Interviewer: A tryptophan lies among the strands of LolA, the bacterial outer membrane lipoprotein carrier protein, in the site facing this 78-residue minibinder.

The target sequence is: MNRRFALLGLSALVLAPAAYAQQATPVVLEGADRAEGLALANRSLNAVQRLQGRFIQSSPGGARASGMFYMQRPGRLRFQYDPPATLLIVADGSVVAMRDTELRTTERTPIRSTPLNLILGQTINLERDARVLRVSRAGPWLMITARDRSGQTDGQITLQFQGPNAELRSWDVIDATGARTRITLSDITQPASFDRSLFRLEDVVAPSRR

The starting binder is: MKLRELIRLLDRILKGNSSPFQEMKRRAERSKDYEKELRRLKEFGRKFVKTFELMKGVLFYPKKKDREVRKLARMVEQ

Computed backbone of the complex, before any changes:
């Protein structure tokens, strides 16, 4: 399949096959099939250094949010939530900062302490960079479940790749309390460059002289 | 619900990382209008809980912090 044709004309039709494939029971891959799944995922993640598009966040209890995402390897990411959410998440290369722009609260944590560490590296090797618990397939979907290799975090992430080229489409984060949240990407493009300011969390309020 | 209890809990959760909260705290200490300040801090708390739920979907948090924010959620609903 030529990659140019797979993305353009049938995206709406792909939604129907993707929804259909989500109903299939996953099969855990072993041996050579597992190794091939991991190699394909690594190749796909490493093929792209910059991504942008939209995201939808779905949580237990039906909570939903959406926004724009921007990613530039290594270590840079922006999740800009749509109103009424007031959250901005920025990774600047080493630290993830989370700011509520209405409350002006800011929290910071090292990228290494987050599930995002697995998809933001300069050169991704999921088996080197994480403890891979499981590789599974369900129809056109390849799923890789992993946790932090160091054991310092309690959570895990499941990356979900679609199609013959294993394009990253979504992931699930299971946090320390067992809550599962899904991030689903859409309208994905690969820009040639980003404005550097996208990955700096700056105070949008006028200087504090007042 | 006591204003001082809410302030202490938010102080613990935010760990000094919100200038607007610190200003609200100082204002509450000077104010004679207990119920007005309690309403303002409850609204701040409700908004923070919503943001925290979104942050949980992107990051892992220690169980202790999650318990503290759940306590905050209960306090601001009452």
């Amino acid at each position: 399949m030529n990659r140019r044709f797979a993305l353009l004309g049938l995206s709406a039709l792909v939604l129907a096959p993707a929804a259909y494939a989500q109903q299939a029971t996953p099969v855990v891959l072993e041996g050579a099939d597992r190794a091939e799944g991991l190699a394909l995922a690594n190749r796909s993640l490493n093929a792209v250094q910059r991504l942008q598009g939209r995201f939808i966040q779905s949580s237990p209890g039906g909570a939903r949010a959406s926004g724009m995402f921007y990613m530039q390897r290594p270590g840079r990411l922006r999740f800009q939530y749509d109103p009424p959410a007031t959250l901005l998440i920025v990774a600047d290369g080493s630290v993830v900062a989370m700011r509520d722009t209405e409350l002006r609260t800011t929290e910071r944590t090292p990228i290494r302490s987050t599930p995002l560490n697995l998809i933001l590296g300069q050169t991704i090797n999921l088996e080197r960079d994480a403890r891979v618990l499981r590789v599974s397939r369900a129809g056109p979907w390849l799923m890789i479940t992993a946790r932090d290799r160091s054991g310092q975090t309690d959570g895990q992430i499941t990356l979900q790749f679609q199609g013959p080229n294993a394009e990253l489409r979504s992931w699930d984060v299971i946090d320390a309390t067992g809550a599962r949240t899904r991030i689903t990407l859409s309208d994905i493009t690969q820009p040639a460059s980003f404005d550097r300011s996208l990955f700096r969390l700056e105070d949008v309020v006028a200087p504090s002289r007042r | 619900m006591k204003l001082r209890e809410l302030i202490r809990l938010l102080d613990r959760i935010l760990k000094g990382n919100s200038s607007p909260f610190q200003e609200m705290k100082r204002r509450a200490e000077r104010s004679k209008d207990y119920e007005k300040e309690l309403r303002r801090l409850k609204e701040f708390g409700r908004k923070f809980v919503k943001t925290f739920e979104l942050m949980k979907g992107v990051l892992f948090y220690p169980k202790k912090k999650d318990r503290e924010v759940r306590k905050l959620a209960r306090m601001v609903e009452q």

What kind of evidence do we have?

Designer: The structures are computed, and every statement about binding is inferred from them rather than measured. Each step changes the binder and is compared with the parent sequence, the best design so far.

Interviewer: Take p.Leu59Phe. This loop leucine touches the target's Met98, Thr109 and Thr114.

Designer: Predicted affinity is about the same, so the parent sequence stays, as it does after any tie. Phenylalanine keeps only the Met98 contact, suggesting that a rigid ring fits no better here.

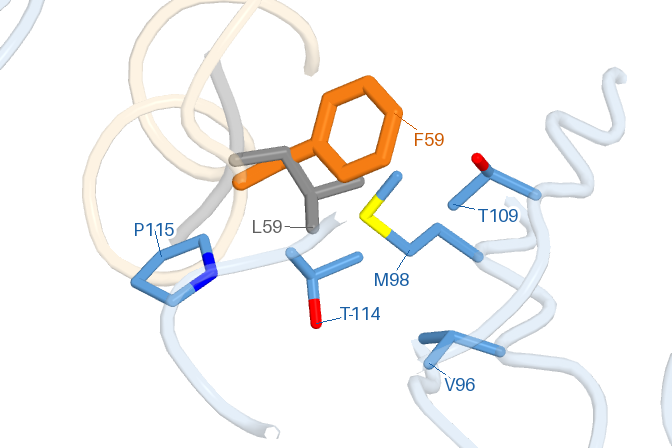
p.Leu59Phe near target Met98, Thr109 and Thr114, with the old side chain gray, the new one orange and target residues blue. The close-ups each come from a single predicted structure, whose polar contacts are dashed; a bond that most other predictions lack is treated as absent in the text.

Interviewer: What about p.Lys65Ile? The lysine forms a salt bridge with target Glu107.

Designer: There is little change in predicted affinity. Isoleucine finds no lasting contact, so the bridge probably contributes little.

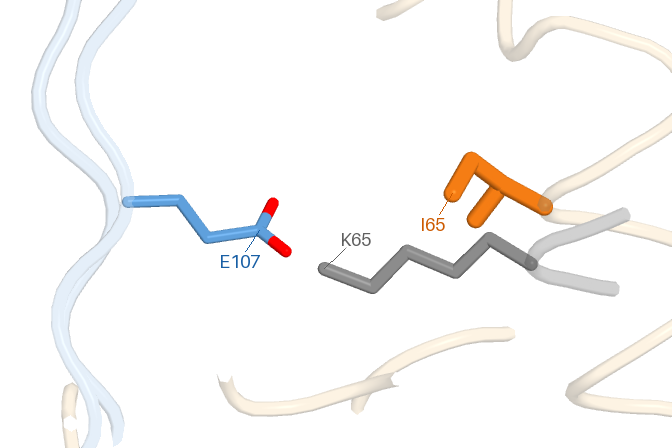
p.Lys65Ile beside target Glu107.

Interviewer: In p.Ser18Trp, the original loop serine hydrogen-bonds to the backbone of target Leu103.

Designer: Predicted affinity holds steady. Tryptophan reaches target Ala206, Pro207 and Ser208, and binder Ser19 meets target Thr105. The ring's partners lie near the chain's end, which may be too mobile to offer much grip.

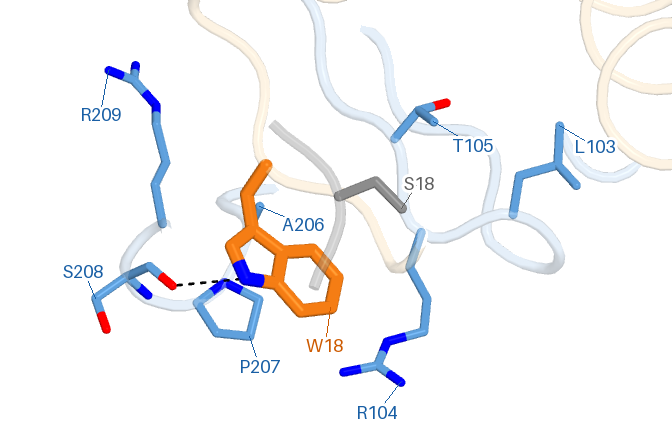
p.Ser18Trp with target Leu103, Thr105, Ala206, Pro207 and Ser208.

Interviewer: And p.Asp66Leu, in the fourth helix? The aspartate only grazes target Thr177.

Designer: Predicted affinity increases, and the substitution enters the parent sequence. Leucine rests against target Asp175, Ala176 and Thr177. It probably covers their nonpolar portions better, and it removes a negative charge near Asp175.

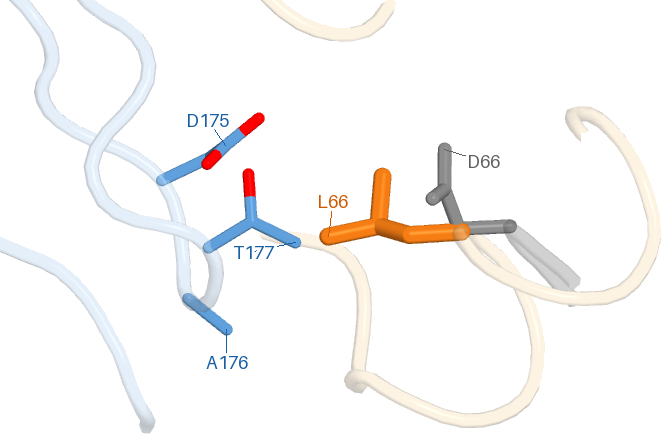
p.Asp66Leu beside target Asp175, Ala176 and Thr177.

Interviewer: Next is p.Leu54Gln, in the third helix. Leucine nestles among target Gln57, Ala65, Tyr81 and Leu87, and its backbone hydrogen-bonds to Gln57.

Designer: Predicted affinity decreases sharply, so leucine stays. The backbone bond survives, but the side-chain packing disappears, as does the bond from binder Tyr61 to target Glu107. A polar amide seems poorly suited to this largely hydrophobic patch.

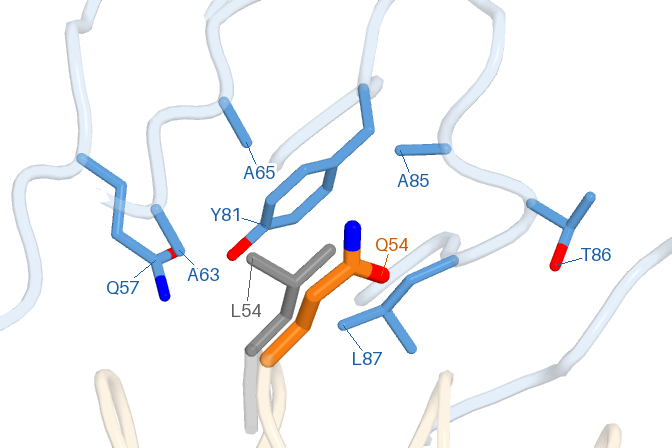
p.Leu54Gln among target Gln57, Ala65, Tyr81 and Leu87.

Interviewer: How does p.Gly57Ala fare? The binder's glycine just brushes target Gln57, Val173 and Thr181.

Designer: It leaves predicted affinity essentially unchanged. The added methyl touches target Ile183, perhaps too small a gain to matter.

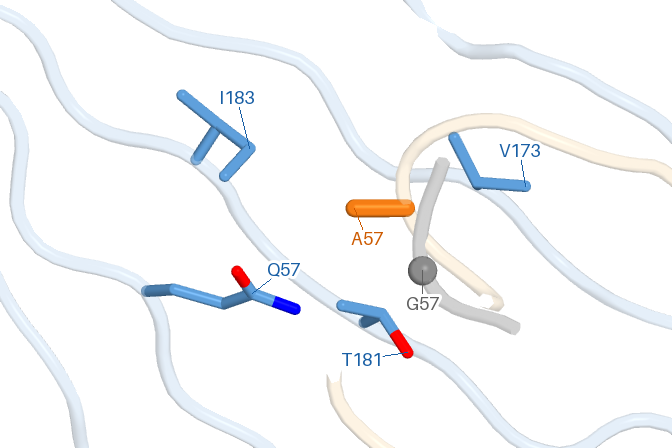
p.Gly57Ala with target Gln57, Val173, Thr181 and Ile183.

Interviewer: Consider p.Tyr61Phe. This loop tyrosine hydrogen-bonds to target Glu107.

Designer: Predicted affinity stays level. Without the hydroxyl, that bond goes, and the ring only skims target Ala176. Meanwhile, binder Met55 meets Glu107, and the binder's Gly57 backbone bonds to target Trp171. Either these compensate or the original bond matters little.

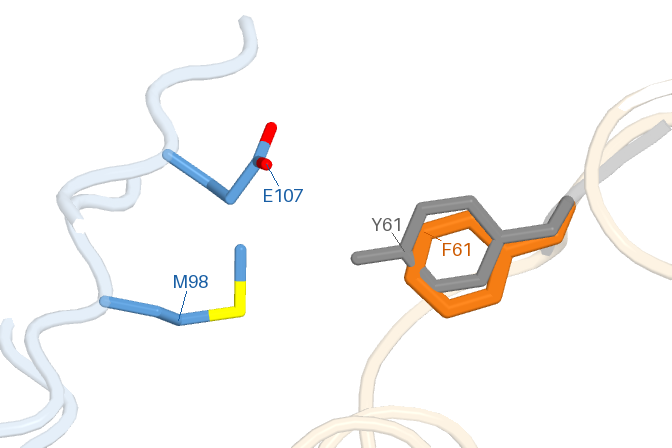
p.Tyr61Phe near target Met98 and Glu107.

Interviewer: What happens with p.Ser19Gln, in the second helix? Serine has only a glancing contact with target Arg104.

Designer: Predicted affinity hardly moves. Glutamine finds no stable partner, and binder Val58 loses touch with target Leu116, apparently at little cost.

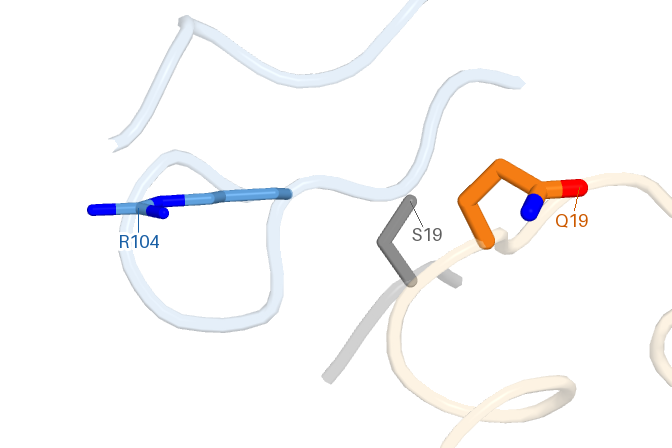
p.Ser19Gln beside target Arg104.

Interviewer: Then comes p.Val58Phe, in the third helix. Valine sits against target Ile89 and Leu116.

Designer: This step increases predicted affinity and is carried forward. Phenylalanine keeps both partners and adds target Phe79, Met98, Trp171 and Ile183. The binder's Gly57 backbone also bonds to Trp171, and its Phe60 gains target Asp148 and Ile157. The ring likely fills a hydrophobic pocket that valine leaves partly empty.

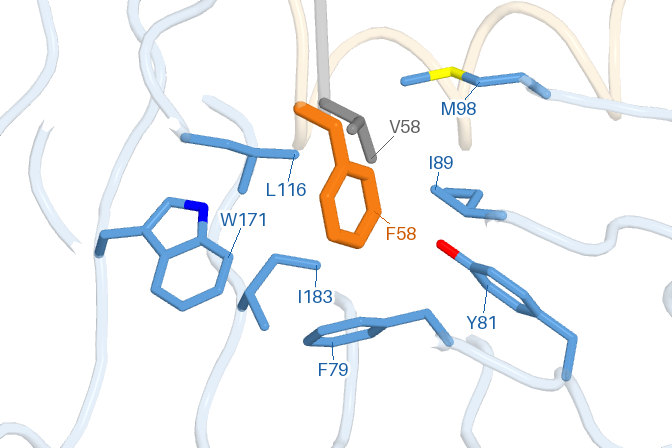
p.Val58Phe among target Phe79, Ile89, Met98, Leu116, Trp171 and Ile183.

Interviewer: And p.Arg70Thr? This fourth-helix arginine scarcely reaches target Thr177.

Designer: The two tie in predicted affinity. Threonine makes no persistent contact, consistent with a peripheral position.

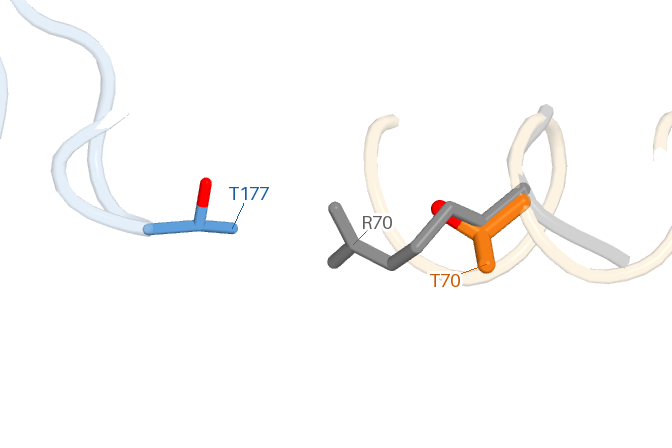
p.Arg70Thr near target Thr177.

Interviewer: With p.Phe60Tyr, the original loop residue contacts target Pro115, Asp148, Thr153, Gly155, Gln156, Ile157 and Val173.

Designer: Predicted affinity is much as before. Tyrosine retains all of those except Ile157, so the shared ring probably does most of the work.

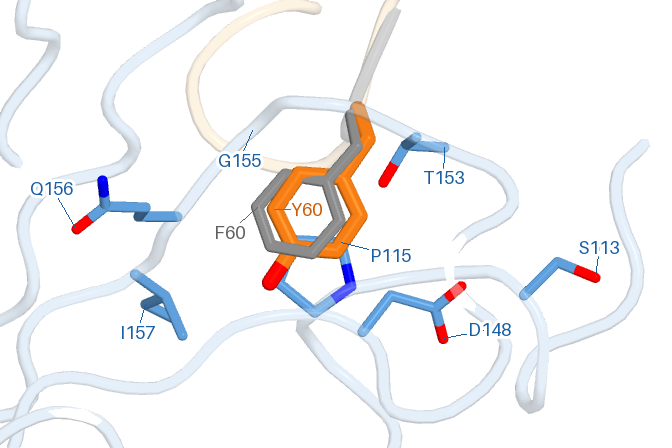
p.Phe60Tyr with target Pro115, Asp148, Thr153, Gln156 and Ile157.

Interviewer: What of p.Pro20Leu? The proline, early in the second helix, leans on target Arg104.

Designer: Here predicted affinity increases, giving a new parent sequence. Leucine touches both target Leu103 and Arg104. Binder Ser19 now hydrogen-bonds to Arg104, including backbone to backbone, and binder Glu23 forms a salt bridge with it, although binder Phe60 loses target Asp148. Replacing the rigid proline may let this segment settle against the target's strand, so the benefit could extend beyond leucine's own packing.

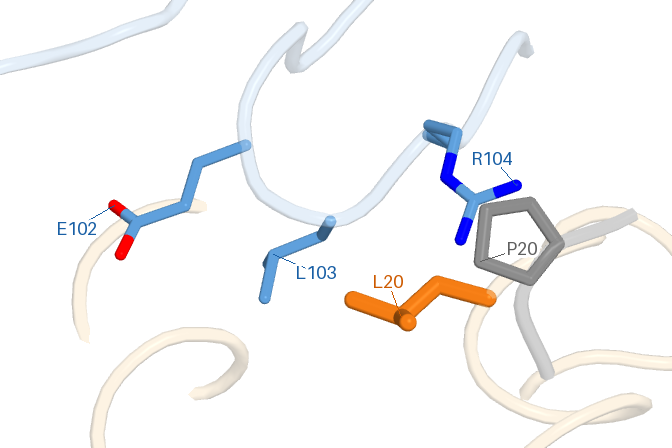
p.Pro20Leu beside target Glu102, Leu103 and Arg104.

Interviewer: How about p.Leu59Met? In this parent sequence, leucine touches target Met98 and Thr114.

Designer: No clear shift in predicted affinity follows. Methionine adds target Thr109, while binder Phe58 loses Met98, possibly an even trade.

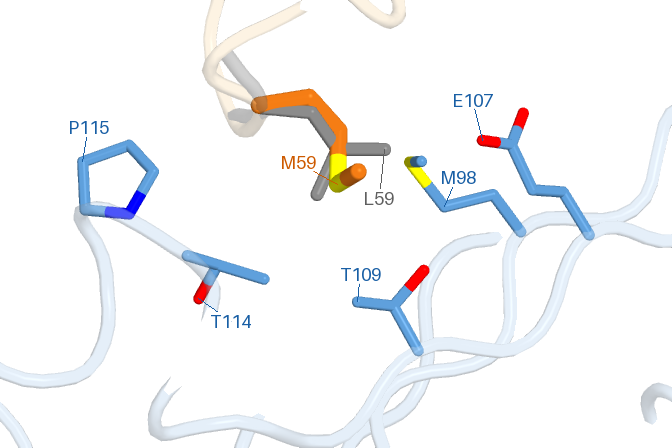
p.Leu59Met near target Met98, Thr109 and Thr114.

Interviewer: Now p.Leu54Met. Leucine still lies against target Gln57, Ala65, Tyr81 and Leu87.

Designer: Predicted affinity remains comparable. Methionine keeps the backbone bond and most of the packing, exchanging target Ala65 for Ala85. Set beside glutamine, which is similar in size, it suggests that nonpolar character matters more here than exact shape.

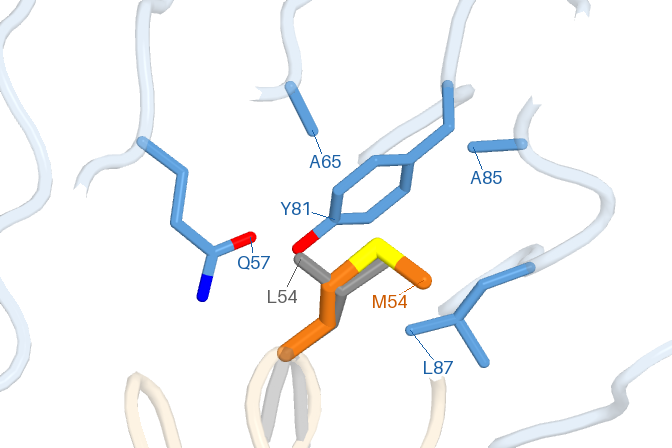
p.Leu54Met among target Gln57, Ala65, Tyr81, Ala85 and Leu87.

Interviewer: In p.Phe44Tyr, the original third-helix ring rests on target Leu103.

Designer: Predicted affinity is effectively unchanged. Tyrosine keeps that contact and hydrogen-bonds to the Leu103 backbone. The new bond may merely repay the cost of taking the hydroxyl out of water.

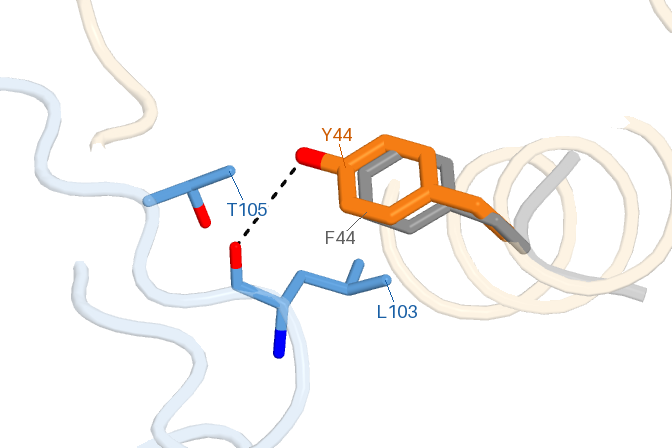
p.Phe44Tyr with target Leu103 and Thr105.

Interviewer: What does p.Tyr61Arg do, given the tyrosine's hydrogen bond to target Glu107?

Designer: It makes little difference to predicted affinity. Arginine forms a salt bridge with the same glutamate. Since phenylalanine also ties here, a polar link to Glu107 seems optional at this position.

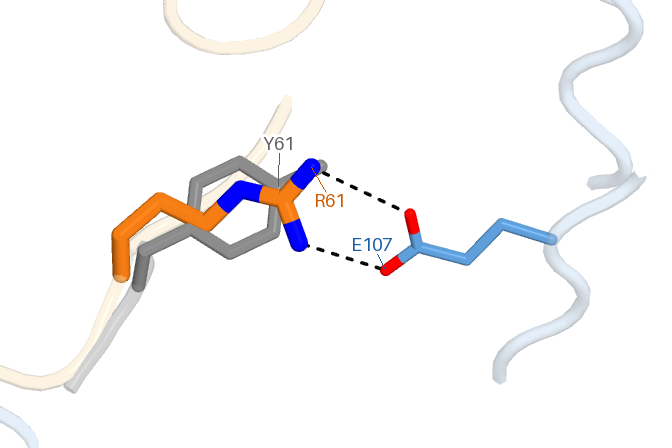
p.Tyr61Arg beside target Glu107.

Interviewer: And p.Gly57Trp? The glycine's backbone currently bonds to target Trp171.

Designer: Predicted affinity stays about even, so glycine remains. The new tryptophan hydrogen-bonds to target Gln57 and Tyr81 and touches Phe79, Leu116, Trp171, Val173, Thr181 and Ile183, but the backbone bond goes. Binder Phe58 trades Trp171 for target Leu77, Val96 and Thr114, and binder Leu54 loses its packing with target Gln57 and Leu87. The bulky ring may displace its neighbors enough to cancel its own gains.

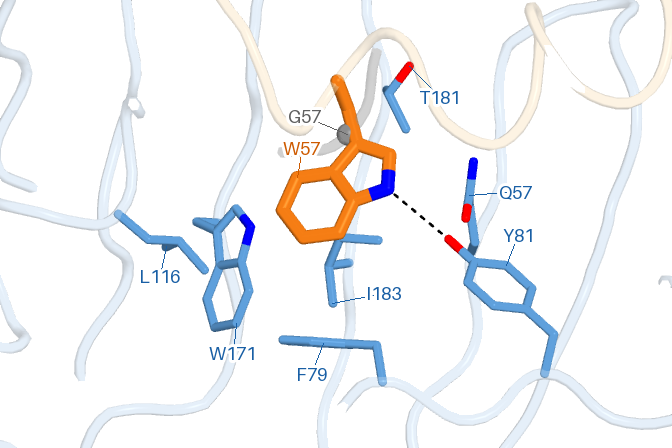
p.Gly57Trp among target Gln57, Phe79, Tyr81, Leu116, Trp171 and Ile183.

Interviewer: Which design is best overall?

Designer: The one carrying p.Pro20Leu+p.Val58Phe+p.Asp66Leu. Its predicted affinity increases greatly over the start, and its interface is modelled with confidence.

Its sequence is: MKLRELIRLLDRILKGNSSLFQEMKRRAERSKDYEKELRRLKEFGRKFVKTFELMKGFLFYPKKKLREVRKLARMVEQ

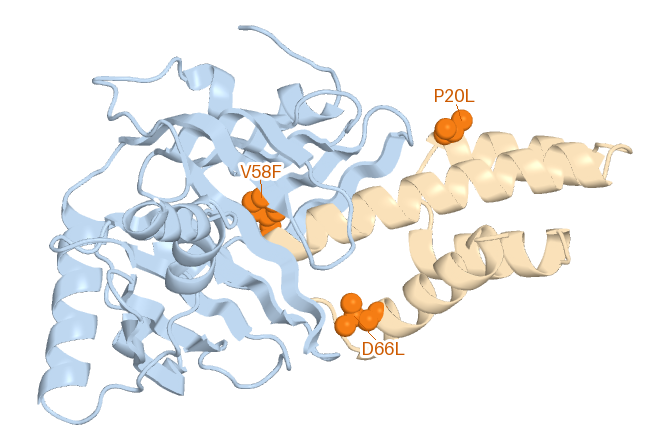
The whole final complex, with the target pale blue, the binder pale orange and side chains that differ from the start as orange spheres.

Interviewer: So what does this target want from a binder?

Designer: The predictions favor a hydrophobic center. Binder position 58 does better with phenylalanine than valine, reaching target Phe79 and Trp171. Position 54 needs a nonpolar side chain, leucine or methionine, against target Tyr81 and Leu87. Position 60 makes broad contact with either phenylalanine or tyrosine.

On the flanks, they favor leucine at binder position 66, against target Asp175 to Thr177, and at position 20, against target Leu103 and Arg104, where binder Ser19 and Glu23 add polar contacts.

Above all, they argue against a polar side chain such as glutamine at binder position 54. Extra bulk at 18 or 57, a hydroxyl at 44 and a salt bridge from 61 all go unrewarded. The modelled preference is for covering the target's nonpolar surface without crowding binder residues that already fit.